The site on this type III secretion system chaperone from Thalassomonas posed a problem of mixed chemistry. Its strands carried aromatic and aliphatic side chains among charged ones, and the neighbouring loops added acids and amides. A binder had to cover the nonpolar surface while giving the polar groups beside it a partner or leaving them in water.

The target had the sequence MTEHTTHLQAWLNEMGRQQGTNFTLDEQGRCFIKANDETSLCLFGIAGSDHFYINVELIEVPVTAAENLFKCALSLNLFQQETRGATIAFDDQANMLMLCYSGSYESNSFQDFSNVLNNMIDLTASLKPQLQESLSDHAQGSAPLQETAPFMHEGGLRL

The starting design, a minibinder of 64 residues, was MRQNTYTKEEKEELKKIVEQAKAGDEEAKEFLYREFRMRFRQYYKNGKIEPEEFFALVYDYLSQ

Computed backbone of the complex, before any changes:
Amino acid sequence: MTEHTTHLQAWLNEMGRQQGTNFTLDEQGRCFIKANDETSLCLFGIAGSDHFYINVELIEVPVTAAENLFKCALSLNLFQQETRGATIAFDDQANMLMLCYSGSYESNSFQDFSNVLNNMIDLTASLKPQLQESLSDHAQGSAPLQETAPFMHEGGLRL
Amino acid sequence: MRQNTYTKEEKEELKKIVEQAKAGDEEAKEFLYREFRMRFRQYYKNGKIEPEEFFALVYDYLSQ
Repeated sequence: MTEHTTHLQAWLNEMGRQQGTNFTLDEQGRCFIKANDETSLCLFGIAGSDHFYINVELIEVPVTAAENLFKCALSLNLFQQETRGATIAFDDQANMLMLCYSGSYESNSFQDFSNVLNNMIDLTASLKPQLQESLSDHAQGSAPLQETAPFMHEGGLRL
Repeated sequence: MRQNTYTKEEKEELKKIVEQAKAGDEEAKEFLYREFRMRFRQYYKNGKIEPEEFFALVYDYLSQ
């Protein structure tokens, strides 16, 4: 284990103590975490890098309508810069949109690391519905009028 | 929050799920893909992985 992955492991040890569980880097410097029932992420260090990395799963990219999803993700990056340096990115190997952050061990305390991690988990809960909605909006063809439409809306049914 | 790792007992149960997936159980396949996708991302090509390769990777991991 390199000096930098030892630093990340020490942070994971402290996080584990605070939460009553254990977090251990594997042989590749990775720690896979289920933050809750809906949020999975990977914390990792890279040999020779003085940065730690956090990747949180957002949404699998569908076979169709991926263009609308990517446009939505790019727009959210522009207007969601309150992520403290986190970015929505595409992992083409896993076919996933991911929320990604990197930070320097020297510039971040354990509290900074913990705050970033928690902020990313919270942000994921906000981002996922917006990304999922972009797929539904694409799948819904626009109808000009609904006052007499054969499909129902809330006044007499469904829309 | 908890680390996504497995006890010896959990690994044995997951091996049974691998066998169910190899036998064609679609729910078992979907569970394994979601559970291990990030861990084995380097083996995907163009967002896809051959099912037999994926099951072998999972089984080998669970056997360590």

All structures and binding effects described here were predicted by computation, and none was measured. The starting design met the target in two main regions. Its N-terminal residues lay along the strand bearing target Phe32 and Lys34 and formed backbone hydrogen bonds with both. Its second helix and the following loop extended from Phe32 towards target Glu57, Glu60 and the stretch from Asp91 to Met96. Each step made one substitution in the best design so far and was judged against that design.

The first step was R41S, which the model suggested did not appreciably affect recognition of the target. In the loop after the second helix, binder Arg41 had formed a salt bridge with target Asp91 and had both hydrogen-bonded to and rested against Gln93. Serine only grazed these residues and Ala94, while binder Asn4 picked up a contact with target Ile33. The arginine's interactions thus appeared dispensable, perhaps because polar groups in loops can be satisfied nearly as well by water. The substitution was not kept.

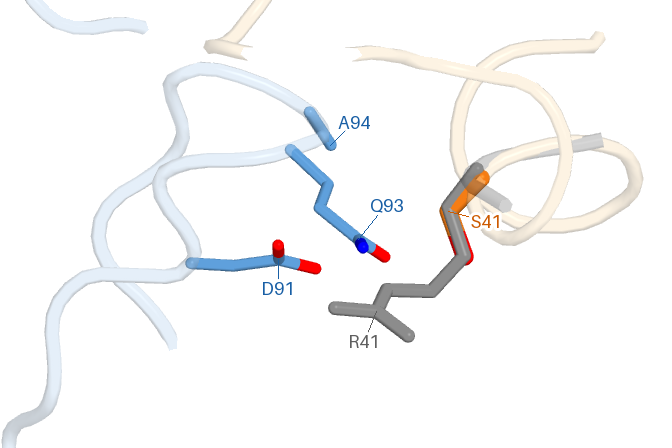
R41S beside target Asp91, Gln93 and Ala94, with the old side chain in gray, the new one in orange and target residues in blue. In every panel, a dashed line is a polar contact in that particular model; the text goes by what most predictions agree on, which may be fewer bonds.

Once M38V was in the sequence, predicted affinity was essentially unchanged. From the second helix, binder Met38 had lain against target Phe32, Ser40, Leu41, Cys42 and Glu57, whereas the shorter valine reached only Glu57. The binder shifted, and among other changes its Glu35 lost a salt bridge with target Lys34 while its Arg34 gained one with target Glu60. The new arrangement may have offset the lost packing, so the result did not show that the position was unimportant. Methionine stayed.

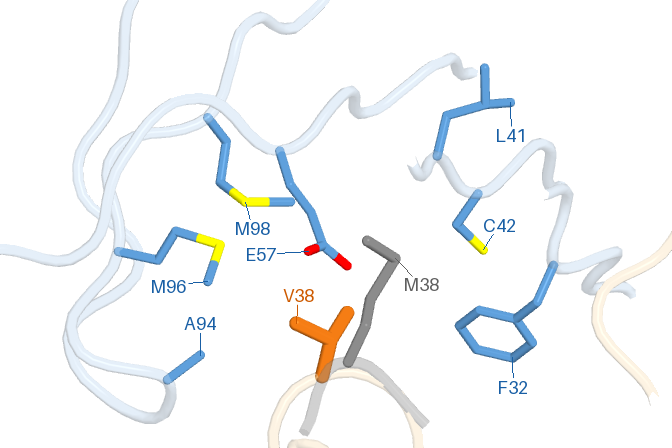
M38V with target Phe32, Leu41, Cys42, Glu57, Ala94, Met96 and Met98.

The Q42L substitution boosted predicted affinity for the target. Binder Gln42, in the loop, had only brushed target Gln28, Arg30 and Gln93, and leucine made similarly faint contact with Gln93 and Ala94. The clearer changes lay elsewhere. Binder Arg37 gained a salt bridge with target Glu57, and binder Tyr33 settled against Glu60 and hydrogen-bonded to the backbone of Ala94. Meanwhile Arg37 left Ala94, and binder Tyr44 and Gly47 lost their contacts with target Gln93 and Asp92. The benefit was therefore probably indirect, arising from how the helix and loop were seated. This variant became the best design so far.

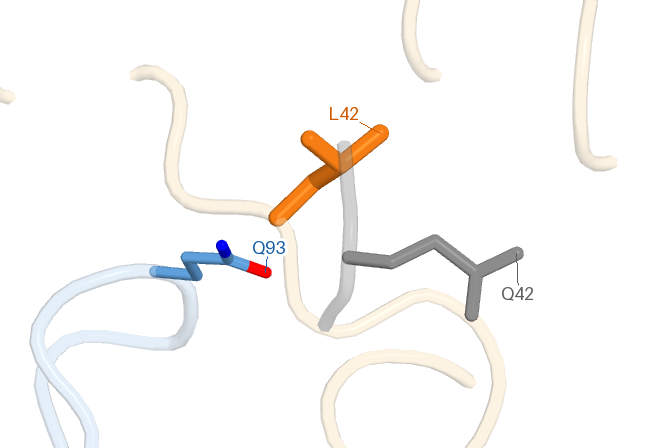
Q42L near target Gln93, with the old binder superimposed on the new pose.

With K48L, the modelled grip on the target loosened. Binder Lys48, further along the same loop, had barely reached target Asp92, and leucine found no lasting contact. A lysine can attract an acidic surface without touching it, and an exposed leucine offers nothing in exchange, but such sparse contacts could not establish the cause. Lysine was retained.

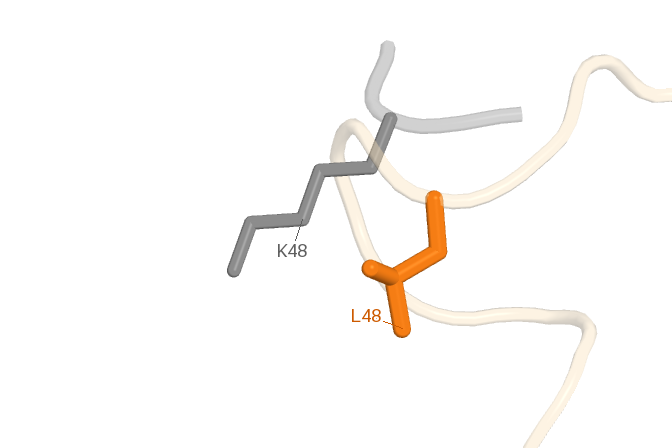
K48L, with the old binder superimposed on the new pose and no target residue near enough to be drawn.

The model suggested that R37A severely hindered recognition of the target. Binder Arg37 had projected from the second helix to form salt bridges with target Glu57 and Glu60 and to lie against Met96. Alanine instead touched Gln93 and Ala94, and binder Tyr33 lost its hold on Glu60 and Ala94. A new salt bridge from binder Arg34 to Glu60 was among the gains that failed to compensate. The acidic patch seemed to need a long cationic side chain at this position, and the substitution was discarded.

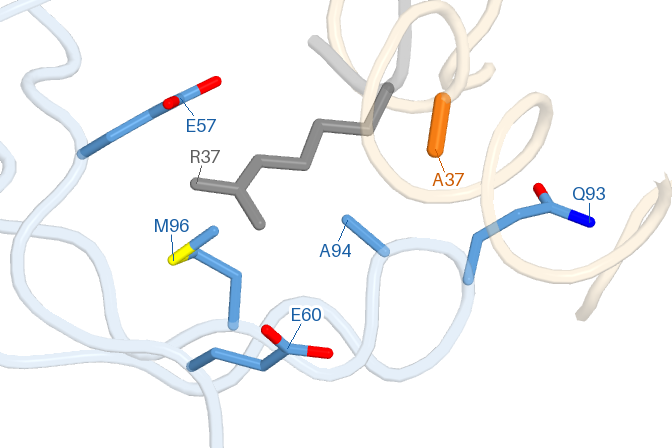
R37A with target Glu57, Glu60, Gln93, Ala94 and Met96.

Once R39L was introduced, predicted affinity was far lower. Binder Arg39, also in the second helix, had rested on target Phe32 and made a backbone hydrogen bond to target Arg30. The leucine variant could not be placed on the target with confidence, so its contacts could not be read and the loss had no structural explanation. Arginine remained.

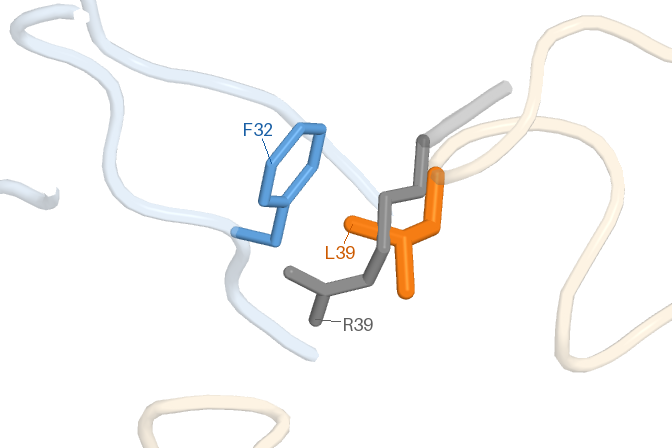
R39L beside target Phe32.

The R37L substitution heavily compromised predicted affinity. Leucine touched only target Ala94, giving up the arginine's salt bridges with Glu57 and Glu60 and its packing on Met96. The binder moved, and its Tyr33 again lost contact with Glu60 and Ala94, although its Gly47 gained a backbone hydrogen bond to Gln93. Since leucine failed as alanine had, nonpolar bulk was apparently no replacement for charge and reach. It was not carried forward.

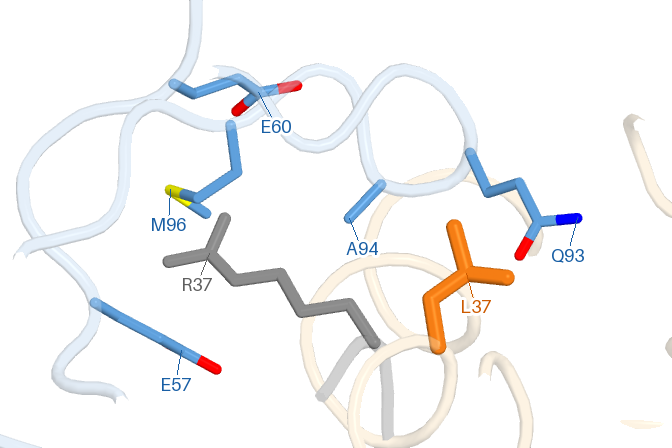
R37L with target Glu57, Glu60, Gln93, Ala94 and Met96.

The computed grip of the N4M variant on the target tightened. Binder Asn4, in the N-terminal segment, had shared a backbone hydrogen bond with target Phe32 and packed against Phe32 and Lys34. Methionine preserved all of this and also reached Ile33. A flexible, nonpolar side chain plausibly suited the aromatic ring and the aliphatic stem of the lysine better than a small amide did. The gain came despite the loss of the hydrogen bond from binder Tyr33 to target Ala94, the salt bridge from binder Glu35 to target Lys34, and a contact between binder Met38 and target Met98. With N4M added to Q42L, this became the best design so far.

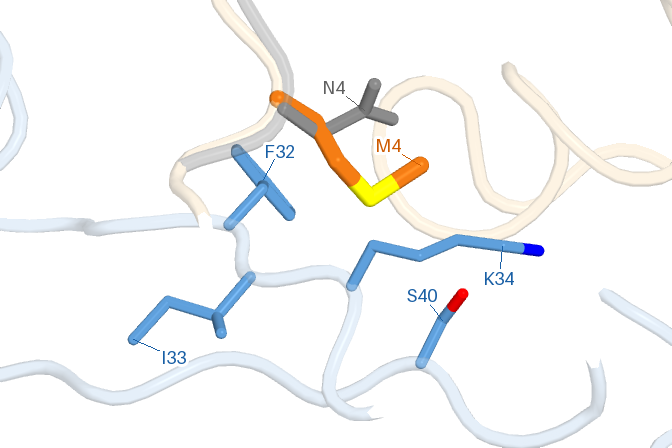
N4M with target Phe32, Ile33, Lys34 and Ser40.

According to the model, M1Q left recognition of the target much as it was. Binder Met1 had lain on target Phe23, Ile33 and Ala35, and glutamine kept only Ala35. Elsewhere, binder Tyr43 gained a backbone hydrogen bond with target Gln93. Either that bond made up the difference or packing by a mobile chain end counted for little, and this step could not separate the two. Methionine was left in place.

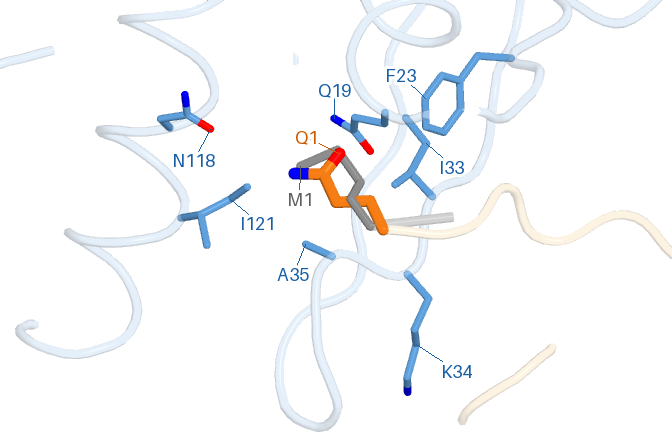
M1Q with target Gln19, Phe23, Ile33, Lys34, Ala35, Asn118 and Ile121.

With E27K in the sequence, expected affinity was about the same. Position 27 lay in the binder's second helix, and neither glutamate nor lysine made sustained contact with the target. Reversing a charge away from the interface seemed to matter little, and the substitution was not adopted.

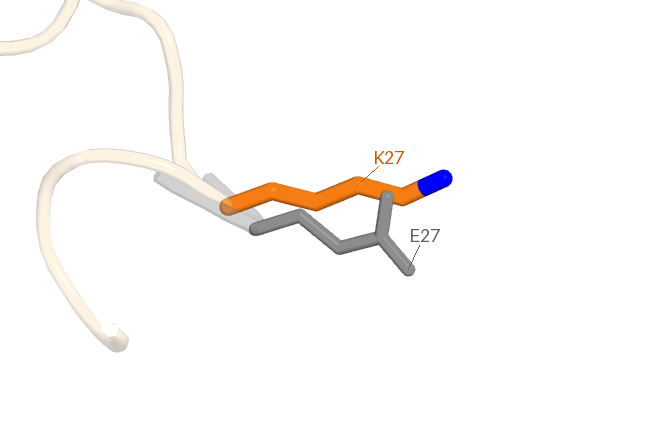
E27K, with no target residue close enough to be drawn.

The R39I substitution compromised predicted affinity for the target. In the best design so far, binder Arg39 lay on target Phe32 and close to the like charge of target Arg30. Isoleucine removed that potential repulsion and still touched Phe32, and binder Lys48 gained a hydrogen bond to the backbone of target Asp92. These contacts did not account for the decline. Arginine was kept.

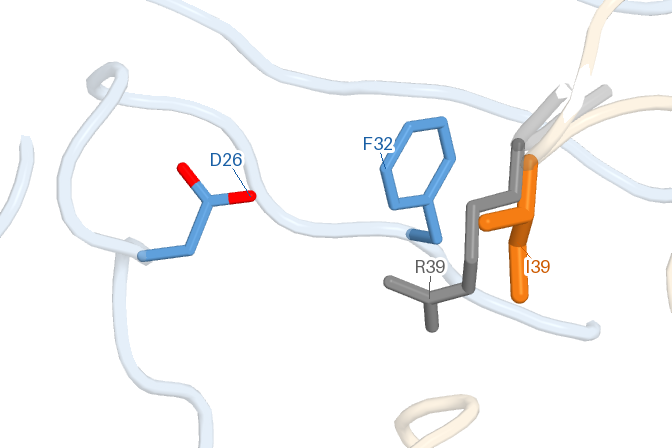
R39I with target Asp26 and Phe32.

The modelled grip of the R39F variant loosened greatly. Phenylalanine, like the arginine it replaced, packed against target Phe32, and binder Tyr43 lost its contact with target Ala94. Leucine, isoleucine and phenylalanine had now all fared worse here, so simply covering Phe32 was not sufficient. Arginine can lay its flat, charged end against an aromatic ring while staying partly in water, which may have been what all three lacked. This variant was also set aside.

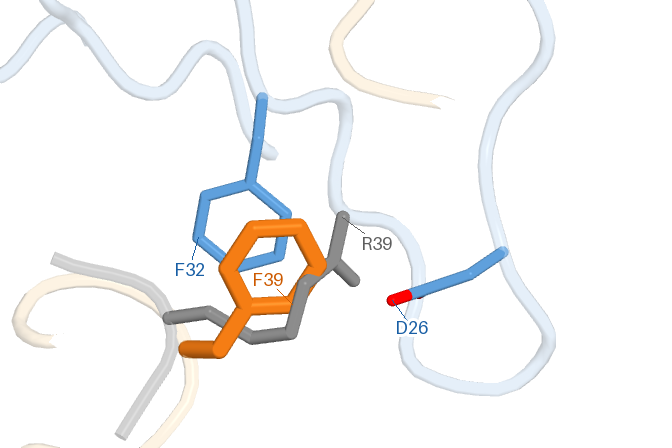
R39F with target Asp26 and Phe32.

The model suggested that Y43H had little effect on recognition of the target. Binder Tyr43, in the loop, had rested against target Ala94 and Asn95. The smaller histidine ring retained only Ala94, while binder Lys48 gained a hydrogen bond to the backbone of target Asp92. This edge of the interface appeared to tolerate either ring, and tyrosine stayed.

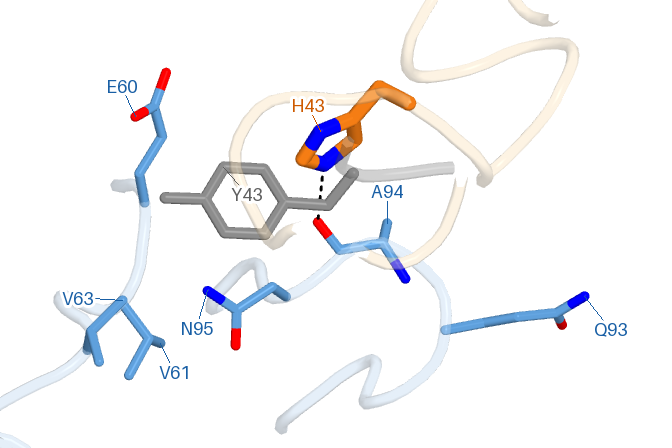
Y43H with target Glu60, Val61, Val63, Gln93, Ala94 and Asn95.

Once M38L was in the sequence, predicted affinity was higher. Leucine touched the same target residues as methionine had, namely Phe32, Ser40, Leu41, Cys42 and Glu57, and binder Met4 now also reached Ser40. Leucine has fewer rotatable bonds to immobilize than methionine and generally favors a helix, so it may have filled the same space at lower cost. Unlike valine, it was long enough to preserve the packing. It joined Q42L and N4M in the best design so far.

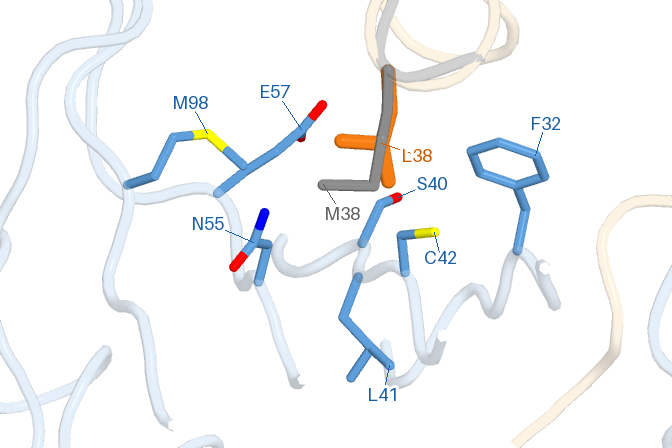
M38L with target Phe32, Ser40, Leu41, Cys42, Asn55, Glu57 and Met98.

The R37L substitution, repeated in this background, compromised predicted affinity, though less severely than before. Binder Arg37 here formed a salt bridge with target Glu57 and packed against Glu57 and Met96, whereas leucine again touched only Ala94. Binder Met4 lost its contact with target Ser40, and a new salt bridge between binder Lys48 and target Asp92 did not restore the balance. The result supported a need for positive charge facing Glu57, and arginine was retained.

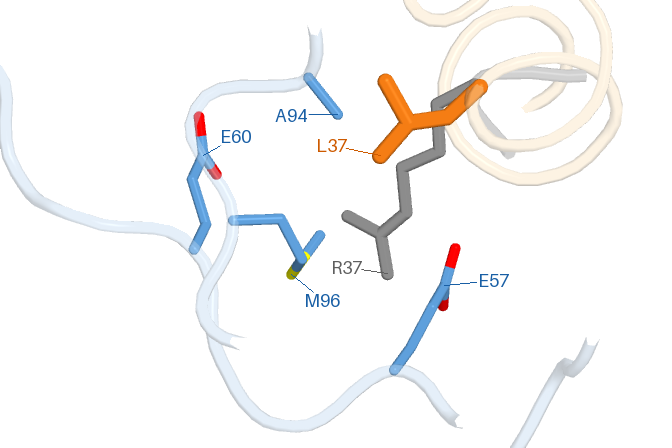
R37L with target Glu57, Glu60, Ala94 and Met96.

With R2F, the computed grip on the target loosened. Near the N-terminus, binder Arg2 had packed against target Lys34 and shared a backbone hydrogen bond with it, and phenylalanine did both as well. Binder Met4 lost target Ser40, while binder Tyr33 regained its hydrogen bond to the backbone of target Ala94. The local contacts left the decline unexplained, although a charged residue may better suit this position on a largely acidic target. The substitution was rejected.

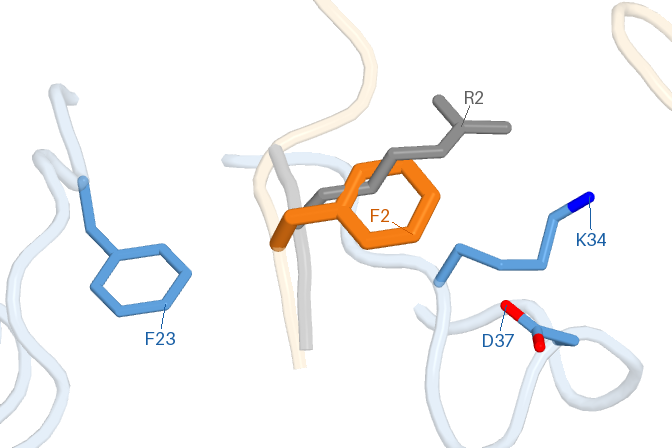
R2F with target Phe23, Lys34 and Asp37.

The best design overall carried N4M, M38L and Q42L. It was predicted to bind far better than the starting design, and its interface was modelled with confidence. Its sequence was MRQMTYTKEEKEELKKIVEQAKAGDEEAKEFLYREFRLRFRLYYKNGKIEPEEFFALVYDYLSQ

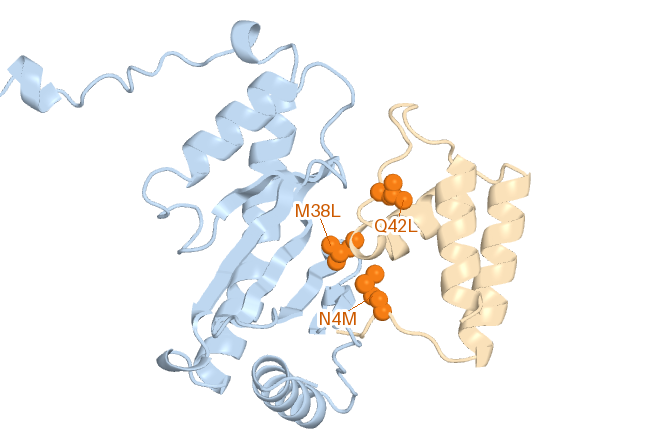
The whole final complex, with the target in pale blue, the binder in pale orange and the side chains that differ from the start as orange spheres.

Taken together, the predictions favored a binder that engaged target Phe32 from both the N-terminal segment and the second helix. In the N-terminal segment, they favored backbone pairing with target Phe32 and Lys34, methionine over asparagine at binder position 4, and arginine over phenylalanine at position 2. In the helix, they favored leucine at position 38, against target Phe32, Leu41 and Cys42, flanked by arginine at 37 to pair with target Glu57 and arginine at 39 to lie on Phe32. In the following loop, leucine was preferred at position 42, probably for an indirect reason, while positions 41 and 43 tolerated the changes tried, as did positions 1 and 27 elsewhere. What the predictions disfavored was exchanging the binder's positive charges at positions 2, 37, 39 or 48 for nonpolar side chains, above all at 37 and 39.